The nanobody covers a mixed surface on its target, an IS200-like transposase domain protein. Beta strands supply a floor of hydrophobic side chains and histidines, bordered by loops rich in lysine and arginine and by a helical stretch carrying more nonpolar and aromatic groups. All structures and changes in binding described here come from computation, and none has been measured.

Target sequence: MARYRKESHTVSDIKYHFVWITKYRYEVLKGSVAFRLRELLRQGCEANGIEILKGGIQKDHVHMLLSCPTNIAPSEIMQRLKGRTSKLLQEEFPELRKKYWGQHIWGRGYFCGTVGEVDQKMIEEYIANQGKEEGNDNFKIGEE

Starting nanobody: EVQLVESGGGLVQAGGSLRLSCVASGISYRLGFMAWYRQPPGNERDWVATISDQEIEYADSVKGRFTVSRDNAKNTLYLQMNSLEPEDTATYYCWDIIRGIWGQGTLVTVSS

This is the structural model for those sequences.
């Protein structure tokens, strides 16, 4: 479903499809790490006024369909989400910190595409169909 | 609807060069986030390289020898392979990270 801010003035959100990857494509986003990553991403989005329309975590990459305030650039959104998750995950998971030697767990690259209403439904279905975790959750975690 | 078709594989002597292409059809996004993988005979697929809008990252085994490029106007991803070694013999696949779609693969055989 498309989401609008119901205001007397404008529709004032922009929808982005973000995809980003683990550095070196290590398959570290599984088990407790993946579940914690989902929590941290939800917290980061809430703190920045960002609504998660759909999300998916795979072993070595993350998909998110986000409705974002127009005053935050995509690069800043990625910096905030990647920075916080890399720091906190490595604090909480020593084996992850060892694998990356305390360095950033994410590659610097990401995809960002703006999304219209028609494309949104297609992207939501695509994200939902990649995961093997069941349920009506809008943020799924994939399996091997 | 989305299809990836690799081409450009073949037989080449060690030390030679080869350029692979991956043409995408039916996509609604540009080729913003793509990867090359390879599967040596009798082995699992190995990551080769990833290209995004911000950077290109290579596996250590191919750094300095392989170059990825992209032409979004033609929906085509390229892999330029130089200084080929027999160990580079594999079926090479392109992978659309965003859509989770693999191509059919193209065989590269490097002979000594």
């Amino acid at each position: 479903m498309a989401r609008y801010r119901k205001e007397s003035h404008t529709v004032s959100d922009i929808k982005y499809h973000f995809v980003w990857i683990t550095k070196y494509r290590y398959e570290v986003l599984k088990g407790s790490v993946a579940f914690r990553l989902r929590e941290l991403l939800r917290q980061g989005c809430e703190a920045n006024g960002i609504e998660i329309l759909k999300g998916g975590i795979q072993k070595d990459h993350v998909h998110m369909l986000l409705s974002c305030p127009t005053n935050i650039a995509p690069s800043e959104i990625m910096q905030r989400l990647k920075g916080r998750t890399s720091k906190l995950l490595q604090e909480e998971f020593p084996e992850l910190r060892k694998k990356y030697w305390g360095q950033h767990i994410w590659g610097r690259g990401y995809f960002c595409g703006t999304v219209g209403e028609v494309d949104q439904k297609m992207i939501e279905e695509y994200i939902a169909n990649q995961g093997k975790e069941e349920g009506n959750d809008n943020f799924k975690i994939g399996e091997e | 609807e989305v299809q990836l078709v690799e081409s450009g594989g073949g037989l080449v002597q060690a030390g030679g060069s080869l350029r692979l292409s991956c043409v995408a059809s039916g996509i609604s996004y540009r080729l913003g986030f793509m990867a090359w993988y390879r599967q040596p005979p009798g082995n699992e697929r190995d990551w080769v390289a990833t290209i995004s809008d911000q950077e290109i990252e290579y596996a250590d085994s191919v750094k300095g020898r392989f170059t990825v490029s992209r032409d979004n106007a033609k929906n085509t991803l390229y892999l330029q392979m130089n200084s080929l070694e027999p160990e580079d013999t594999a079926t090479y696949y392109c992978w659309d990270i965003i859509r989770g779609i693999w191509g059919q693969g193209t065989l590269v055989t490097v002979s000594s």

Numbering runs sequentially along each chain, with no antibody scheme applied. At the start, binder F33 in CDR1 lies over target V19, W20, I21 and F111. CDR2 runs along the target's R108–Y110 loop, and CDR3 reaches target H61, F111 and Y126. Mutations are always in the binder, and each mutant is compared with the parent, meaning the best design so far.

With Y29F, F33L and S52N, computed binding goes down sharply. The mutant cannot be placed reliably on the target, so only the old contacts are known. In the parent, Y29 of CDR1 touches target F111 and I123, F33 covers the strand floor, and S52 of CDR2 sits against target G109. The mutations remove a hydroxyl, shrink a central side chain and add bulk beside the target backbone, and their effects cannot be separated. The starting design remains the parent.

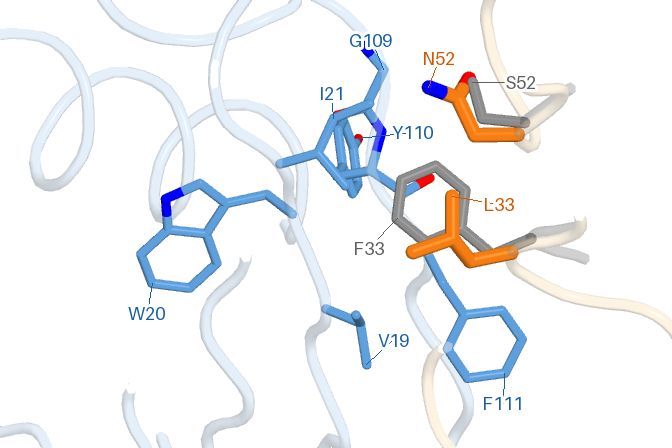
F33L and S52N overlaid on the parent's pose near target V19, I21, G109 and F111, with old side chains gray, new ones orange and target residues blue. Throughout, dashed lines are the polar contacts of just the one model drawn; a bond that most other predictions lack is treated as absent in the text.

E55D with G100D makes the modelled interaction stronger. In CDR2, E55 hydrogen-bonds to the backbone of target R108 and G109, whereas the shorter D55 forms a salt bridge with R108, a plausible source of the gain. In CDR3, position 100 loses its backbone hydrogen bond to target Y126, and the new aspartate only grazes target H61. Elsewhere, binder F33 spreads onto target G109 and Y110 and framework Y37 meets target R25, while binder I97 and R99 lose their packing against H61 and Y126, respectively. This mutant becomes the parent.

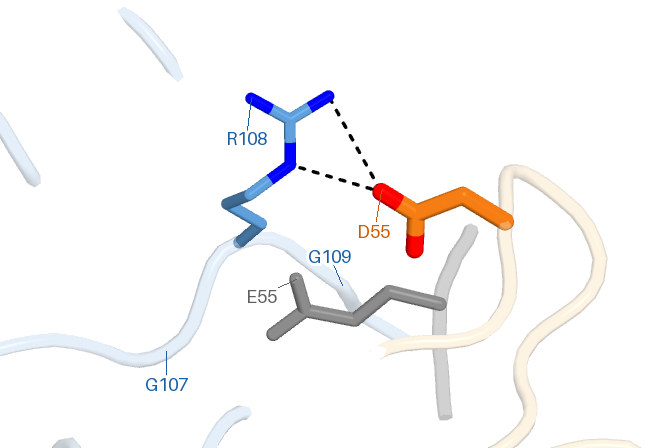
E55D beside target G107, R108 and G109.

The modelled interaction gets much weaker with F33A, I98R and R99M, and no dependable complex emerges. Alanine could cover little of the broad patch under F33. In CDR3, arginine puts a charge where I98 rests on target F111, while R99 has no consistent contact to lose. The first two mutations look the more costly, though neither is tested alone.

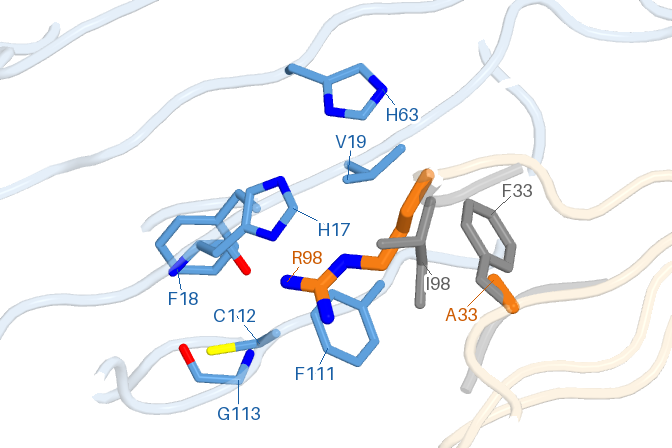
F33A and I98R superimposed on the parent's pose, with target H17, V19, H63 and F111.

F33T paired with I97Y also sends computed binding far down, leaving the position of the nanobody uncertain. Threonine is small and partly polar for a site facing target V19, I21 and F111. Tyrosine needs much more room than I97, which in this parent leans on target I21. A gap at one position or crowding at the other could be responsible.

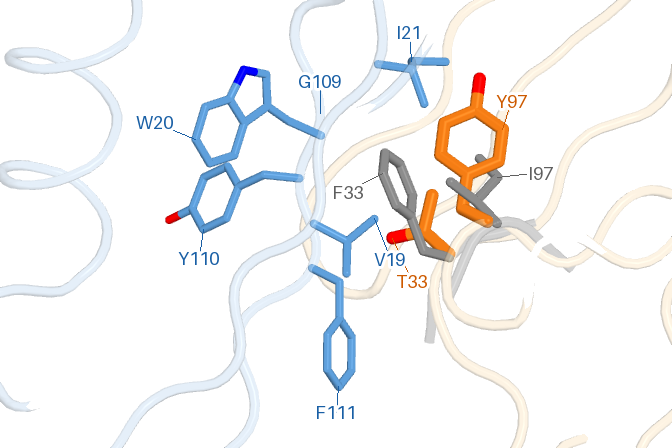
F33T and I97Y laid onto the parent's pose at target V19, W20, I21 and F111.

For Y29S, Q54E and D100R, the result is a much weaker modelled interaction, with no trustworthy arrangement of the chains. In the parent, Y29 touches target D119, Q54 of CDR2 lies against target Y110 and hydrogen-bonds to its backbone, and D100 brushes target H61. Glutamate lacks the amide hydrogen-bond donor of glutamine, which may matter at Y110, but the mutant also removes a ring and reverses a charge. The parent stays.

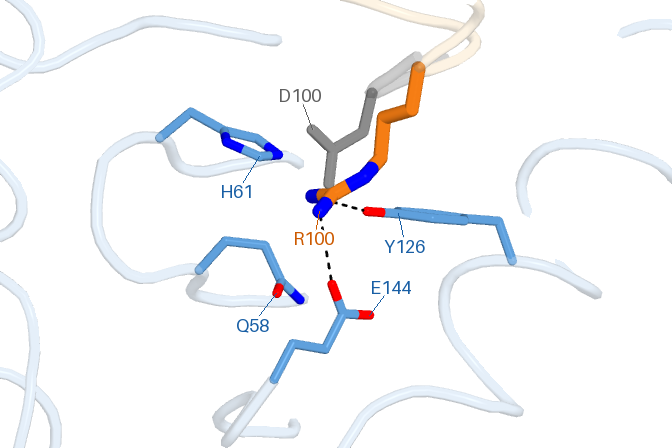
D100R among target Q58, H61, Y126 and E144.

Computed binding goes up with F33L and R99Y. L33 keeps contact with target V19 and F111 but gives up the rest of the phenylalanine's patch. Y99 replaces an arginine that had no stable partner and settles against M122 and I123 on the target helix. An aromatic ring suits those nonpolar side chains, and this new contact is the likelier source of the gain. Leucine is evidently acceptable at 33 in this setting, so its presence in the first mutant need not explain that loss. Both mutations pass into the parent.

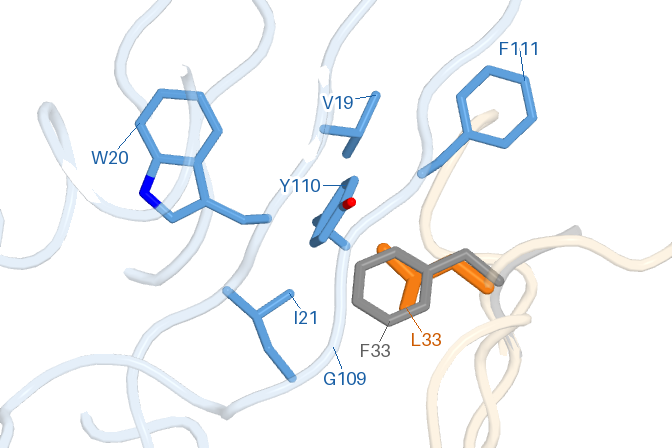
F33L facing target V19, W20, I21 and F111.

S52M and D100E together weaken the modelled interaction greatly, and the mutant finds no convincing placement. S52 lies close against target G109, where a long methionine may not fit. In the current parent, D100 touches target Y126 and hydrogen-bonds to it, a geometry that an extra methylene could upset. Both mutations to position 52 so far add bulk and accompany large losses, although each comes with other changes.

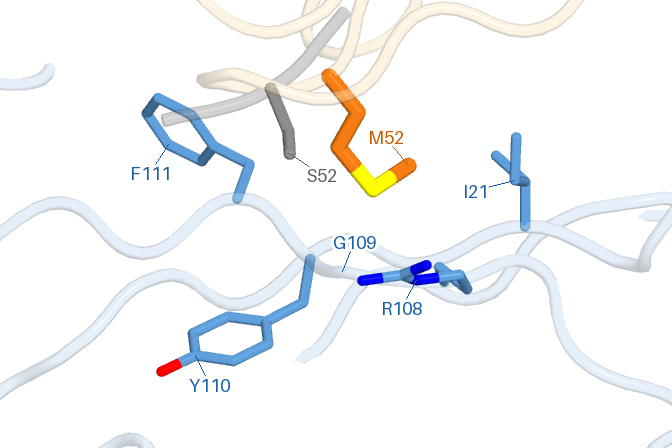
S52M next to target I21, R108, G109 and F111.

With T50S, I97A and Y99F, computed binding goes down. T50 in CDR2 rests on target I21, and serine, a methyl group smaller, hardly reaches it. A97 touches target V19 in place of the isoleucine's I21 and H61. F99 leaves target M122 and I123 for Y126, making a ring contact and a backbone hydrogen bond there. Binder D100 gains a hydrogen bond to target H61, but the salt bridge from binder D55 to target R108 disappears. Thinner coverage of I21 and of the helix could account for the decline, and the parent is kept.

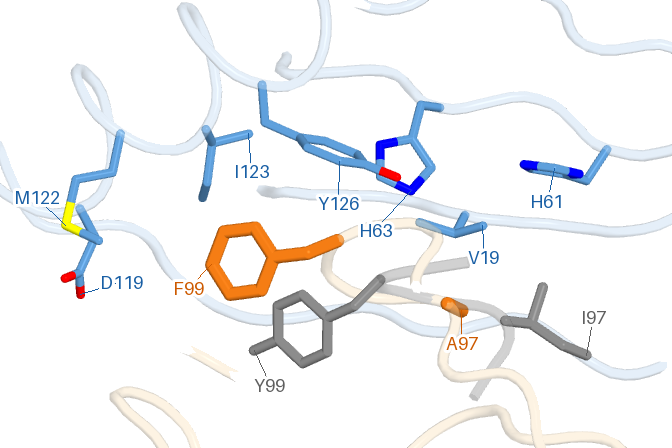
Y99F and I97A with target V19, H61, M122, I123 and Y126.

A large drop in computed binding follows Y29V and D100N, and the bound geometry is unresolved. Y29 has no persistent target contact in this parent, and asparagine could in principle still hydrogen-bond to target Y126 as D100 does. The contacts do not explain a loss this large. Y29 might help shape CDR1, but that is conjecture.

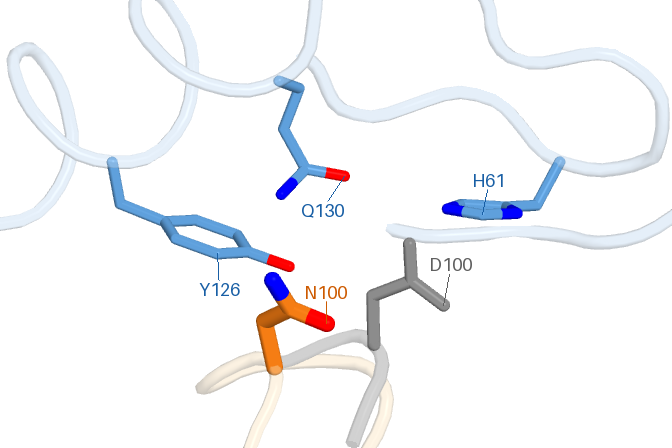
D100N near target H61, Y126 and Q130.

The modelled interaction gets weaker with Y29R and D55Y. Neither tyrosine nor arginine at 29 holds a lasting contact with the target. Y55 still lies against target R108 but, being neutral, cannot keep the aspartate's salt bridge. That is the visible loss, and it suggests that charge pairing serves this spot better than a ring does. The parent is unchanged.

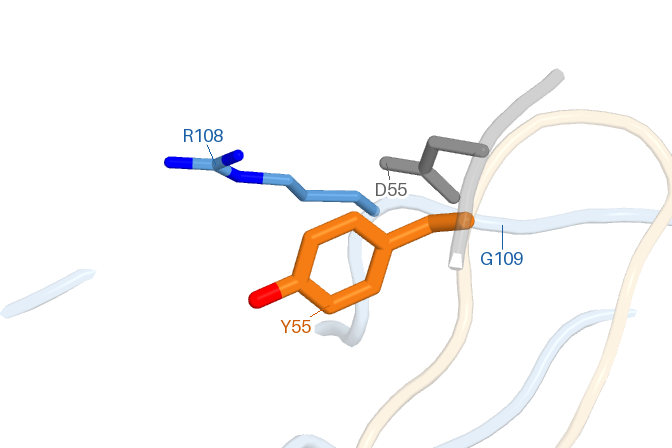
D55Y beside target R108 and G109.

I98Y combined with D100N lowers computed binding. I98 spans target F111 and I123, linking the strand floor to the helix. Y98 keeps F111, adds target H17 and makes a backbone hydrogen bond to target Y126, but lets go of I123. N100 loses the aspartate's hydrogen bond and only skims target Y126 and Q130. Binder I56 also gains a backbone hydrogen bond to target R108. The new contacts apparently do not repay the lost ones, and neither mutation is retained.

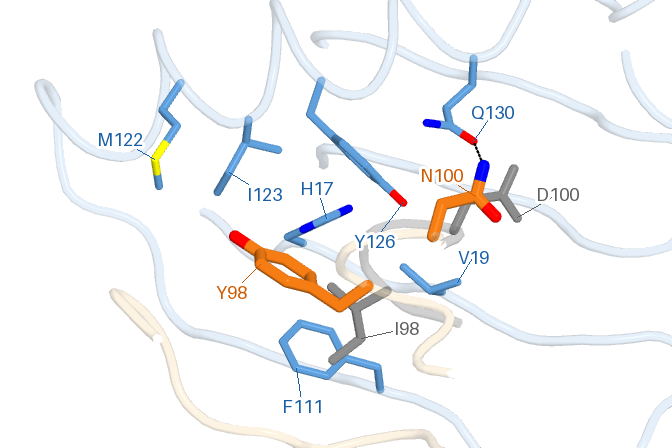
I98Y and D100N among target H17, F111, I123, Y126 and Q130.

R30Y, I97T and I98T leave the modelled interaction far weaker. In CDR1, Y30 touches target F111 but loses the arginine's hydrogen bond to the backbone of target C112. T97 keeps target H61 and hydrogen-bonds to target R25, at the expense of I21. T98 makes only glancing contacts where isoleucine sits firmly on target F111 and I123. Binder Y99 gains a backbone hydrogen bond to target Y126, yet smaller, more polar side chains seem a poor exchange over this hydrophobic floor.

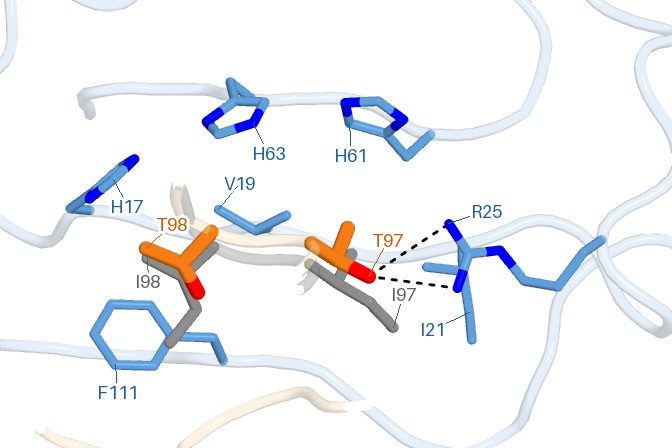
I97T and I98T over target V19, I21, R25, H61 and F111.

Computed binding falls with I56S and Y99S. Position 56 in CDR2 goes from no regular contact to a faint one with target R108. S99 is too short to cover target M122 and I123 and merely brushes Y126. The lost helix contact is the more evident cause, in keeping with the gain seen when Y99 arrived. The parent stands.

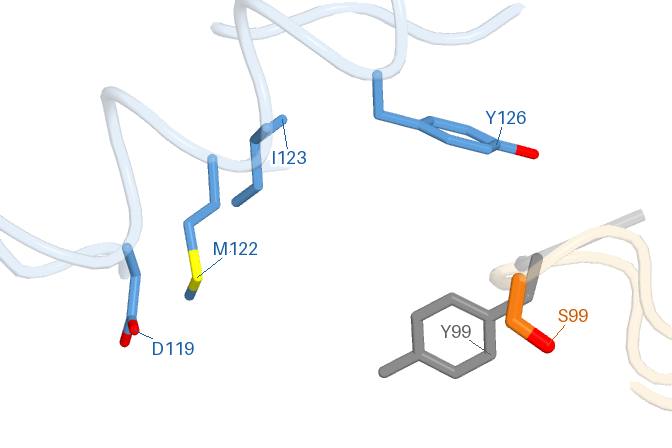
Y99S near target D119, M122, I123 and Y126.

L33V with Y99H makes the modelled interaction much weaker, and no credible complex is obtained. Valine has less reach than leucine toward target V19 and F111, and histidine is smaller and more polar than the tyrosine lying on target M122 and I123. The mutant may therefore loosen the strand and helix contacts at once, and it is set aside.

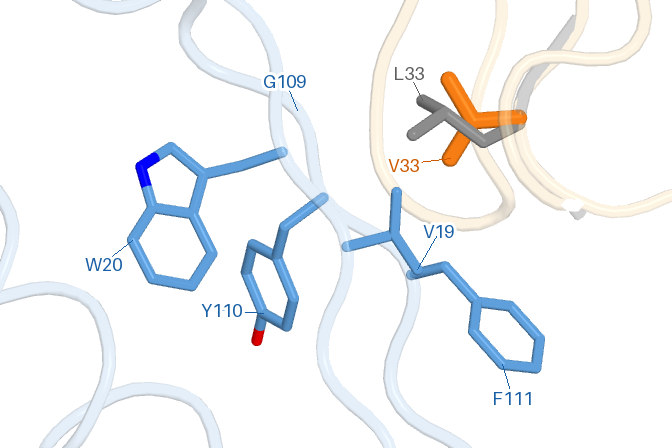
L33V overlaid on the parent's pose, with target V19, W20, Y110 and F111.

With E57D, W95Q and D100G, computed binding goes up sharply. In CDR2, the shorter D57 preserves the glutamate's salt bridge with target K23. In CDR3, W95 lies against target R25 and H61, whereas Q95 hydrogen-bonds to R25, a good match between an amide and a guanidinium group. G100 restores the starting residue, giving up the aspartate's hydrogen bond and scarcely meeting target Y126. Binder R30 gains contact with target F111, and binder I97 with R25. Less bulk at 95 and more backbone freedom at 100 may let CDR3 seat better, but no single mutation can take the credit. This mutant becomes the parent.

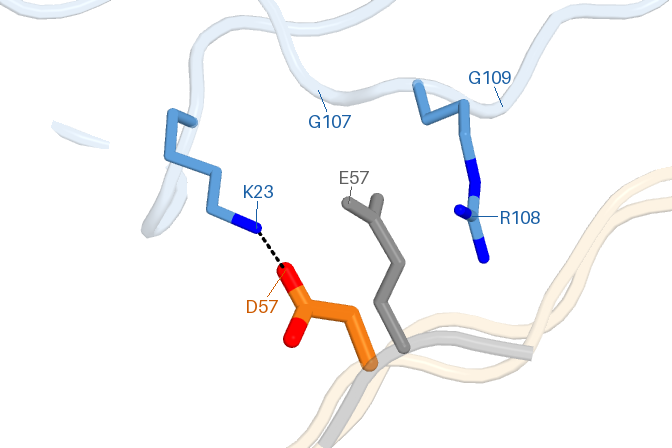
E57D with target K23, G107, R108 and G109.

That last parent is the best design overall, with a confidently modelled interface and much stronger predicted binding than the start. It carries F33L, E55D, E57D, W95Q and R99Y.

Final nanobody: EVQLVESGGGLVQAGGSLRLSCVASGISYRLGLMAWYRQPPGNERDWVATISDQDIDYADSVKGRFTVSRDNAKNTLYLQMNSLEPEDTATYYCQDIIYGIWGQGTLVTVSS

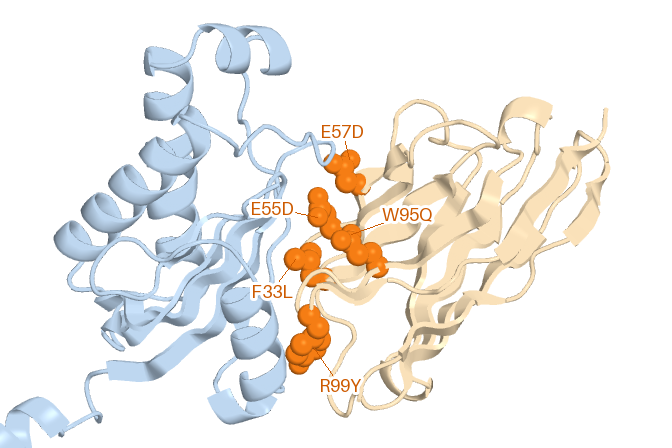
The whole final complex, with the target pale blue, the binder pale orange and the side chains that differ from the start as orange spheres.

The predictions favor substantial hydrophobic side chains over the target's strand floor. Binder L33 covers V19 and F111, I97 and the methyl-bearing T50 cover I21, and I98 joins F111 to I123, while the backbone of 97 and 98 hydrogen-bonds to target H63. On the helical side they favor tyrosine at 99, which lies on target M122 and I123 and hydrogen-bonds to the backbone of D119.

Along the target's basic loops, the preferred partners are acidic or polar: binder D57 for K23 and Q95 for R25, with framework Y37 and W47 also resting against R25. Aspartate fares better than tyrosine at 55, although its salt bridge to target R108 is not among the final contacts. Binder R30 and Q54 hydrogen-bond to the target backbone at C112 and Y110, a small S52 fits against G109, and glycine suffices at 100.

The changes to avoid are residues smaller than leucine at 33, replacement of the isoleucines at 97 and 98, small or more polar residues at 99, and added bulk at 52. Binder Y29 is also best left alone, since every mutant that replaces it has weaker predicted binding, even where it makes no stable contact. All of these preferences rest on mutations made in combination, so they are firmer for the groups tested than for any one residue.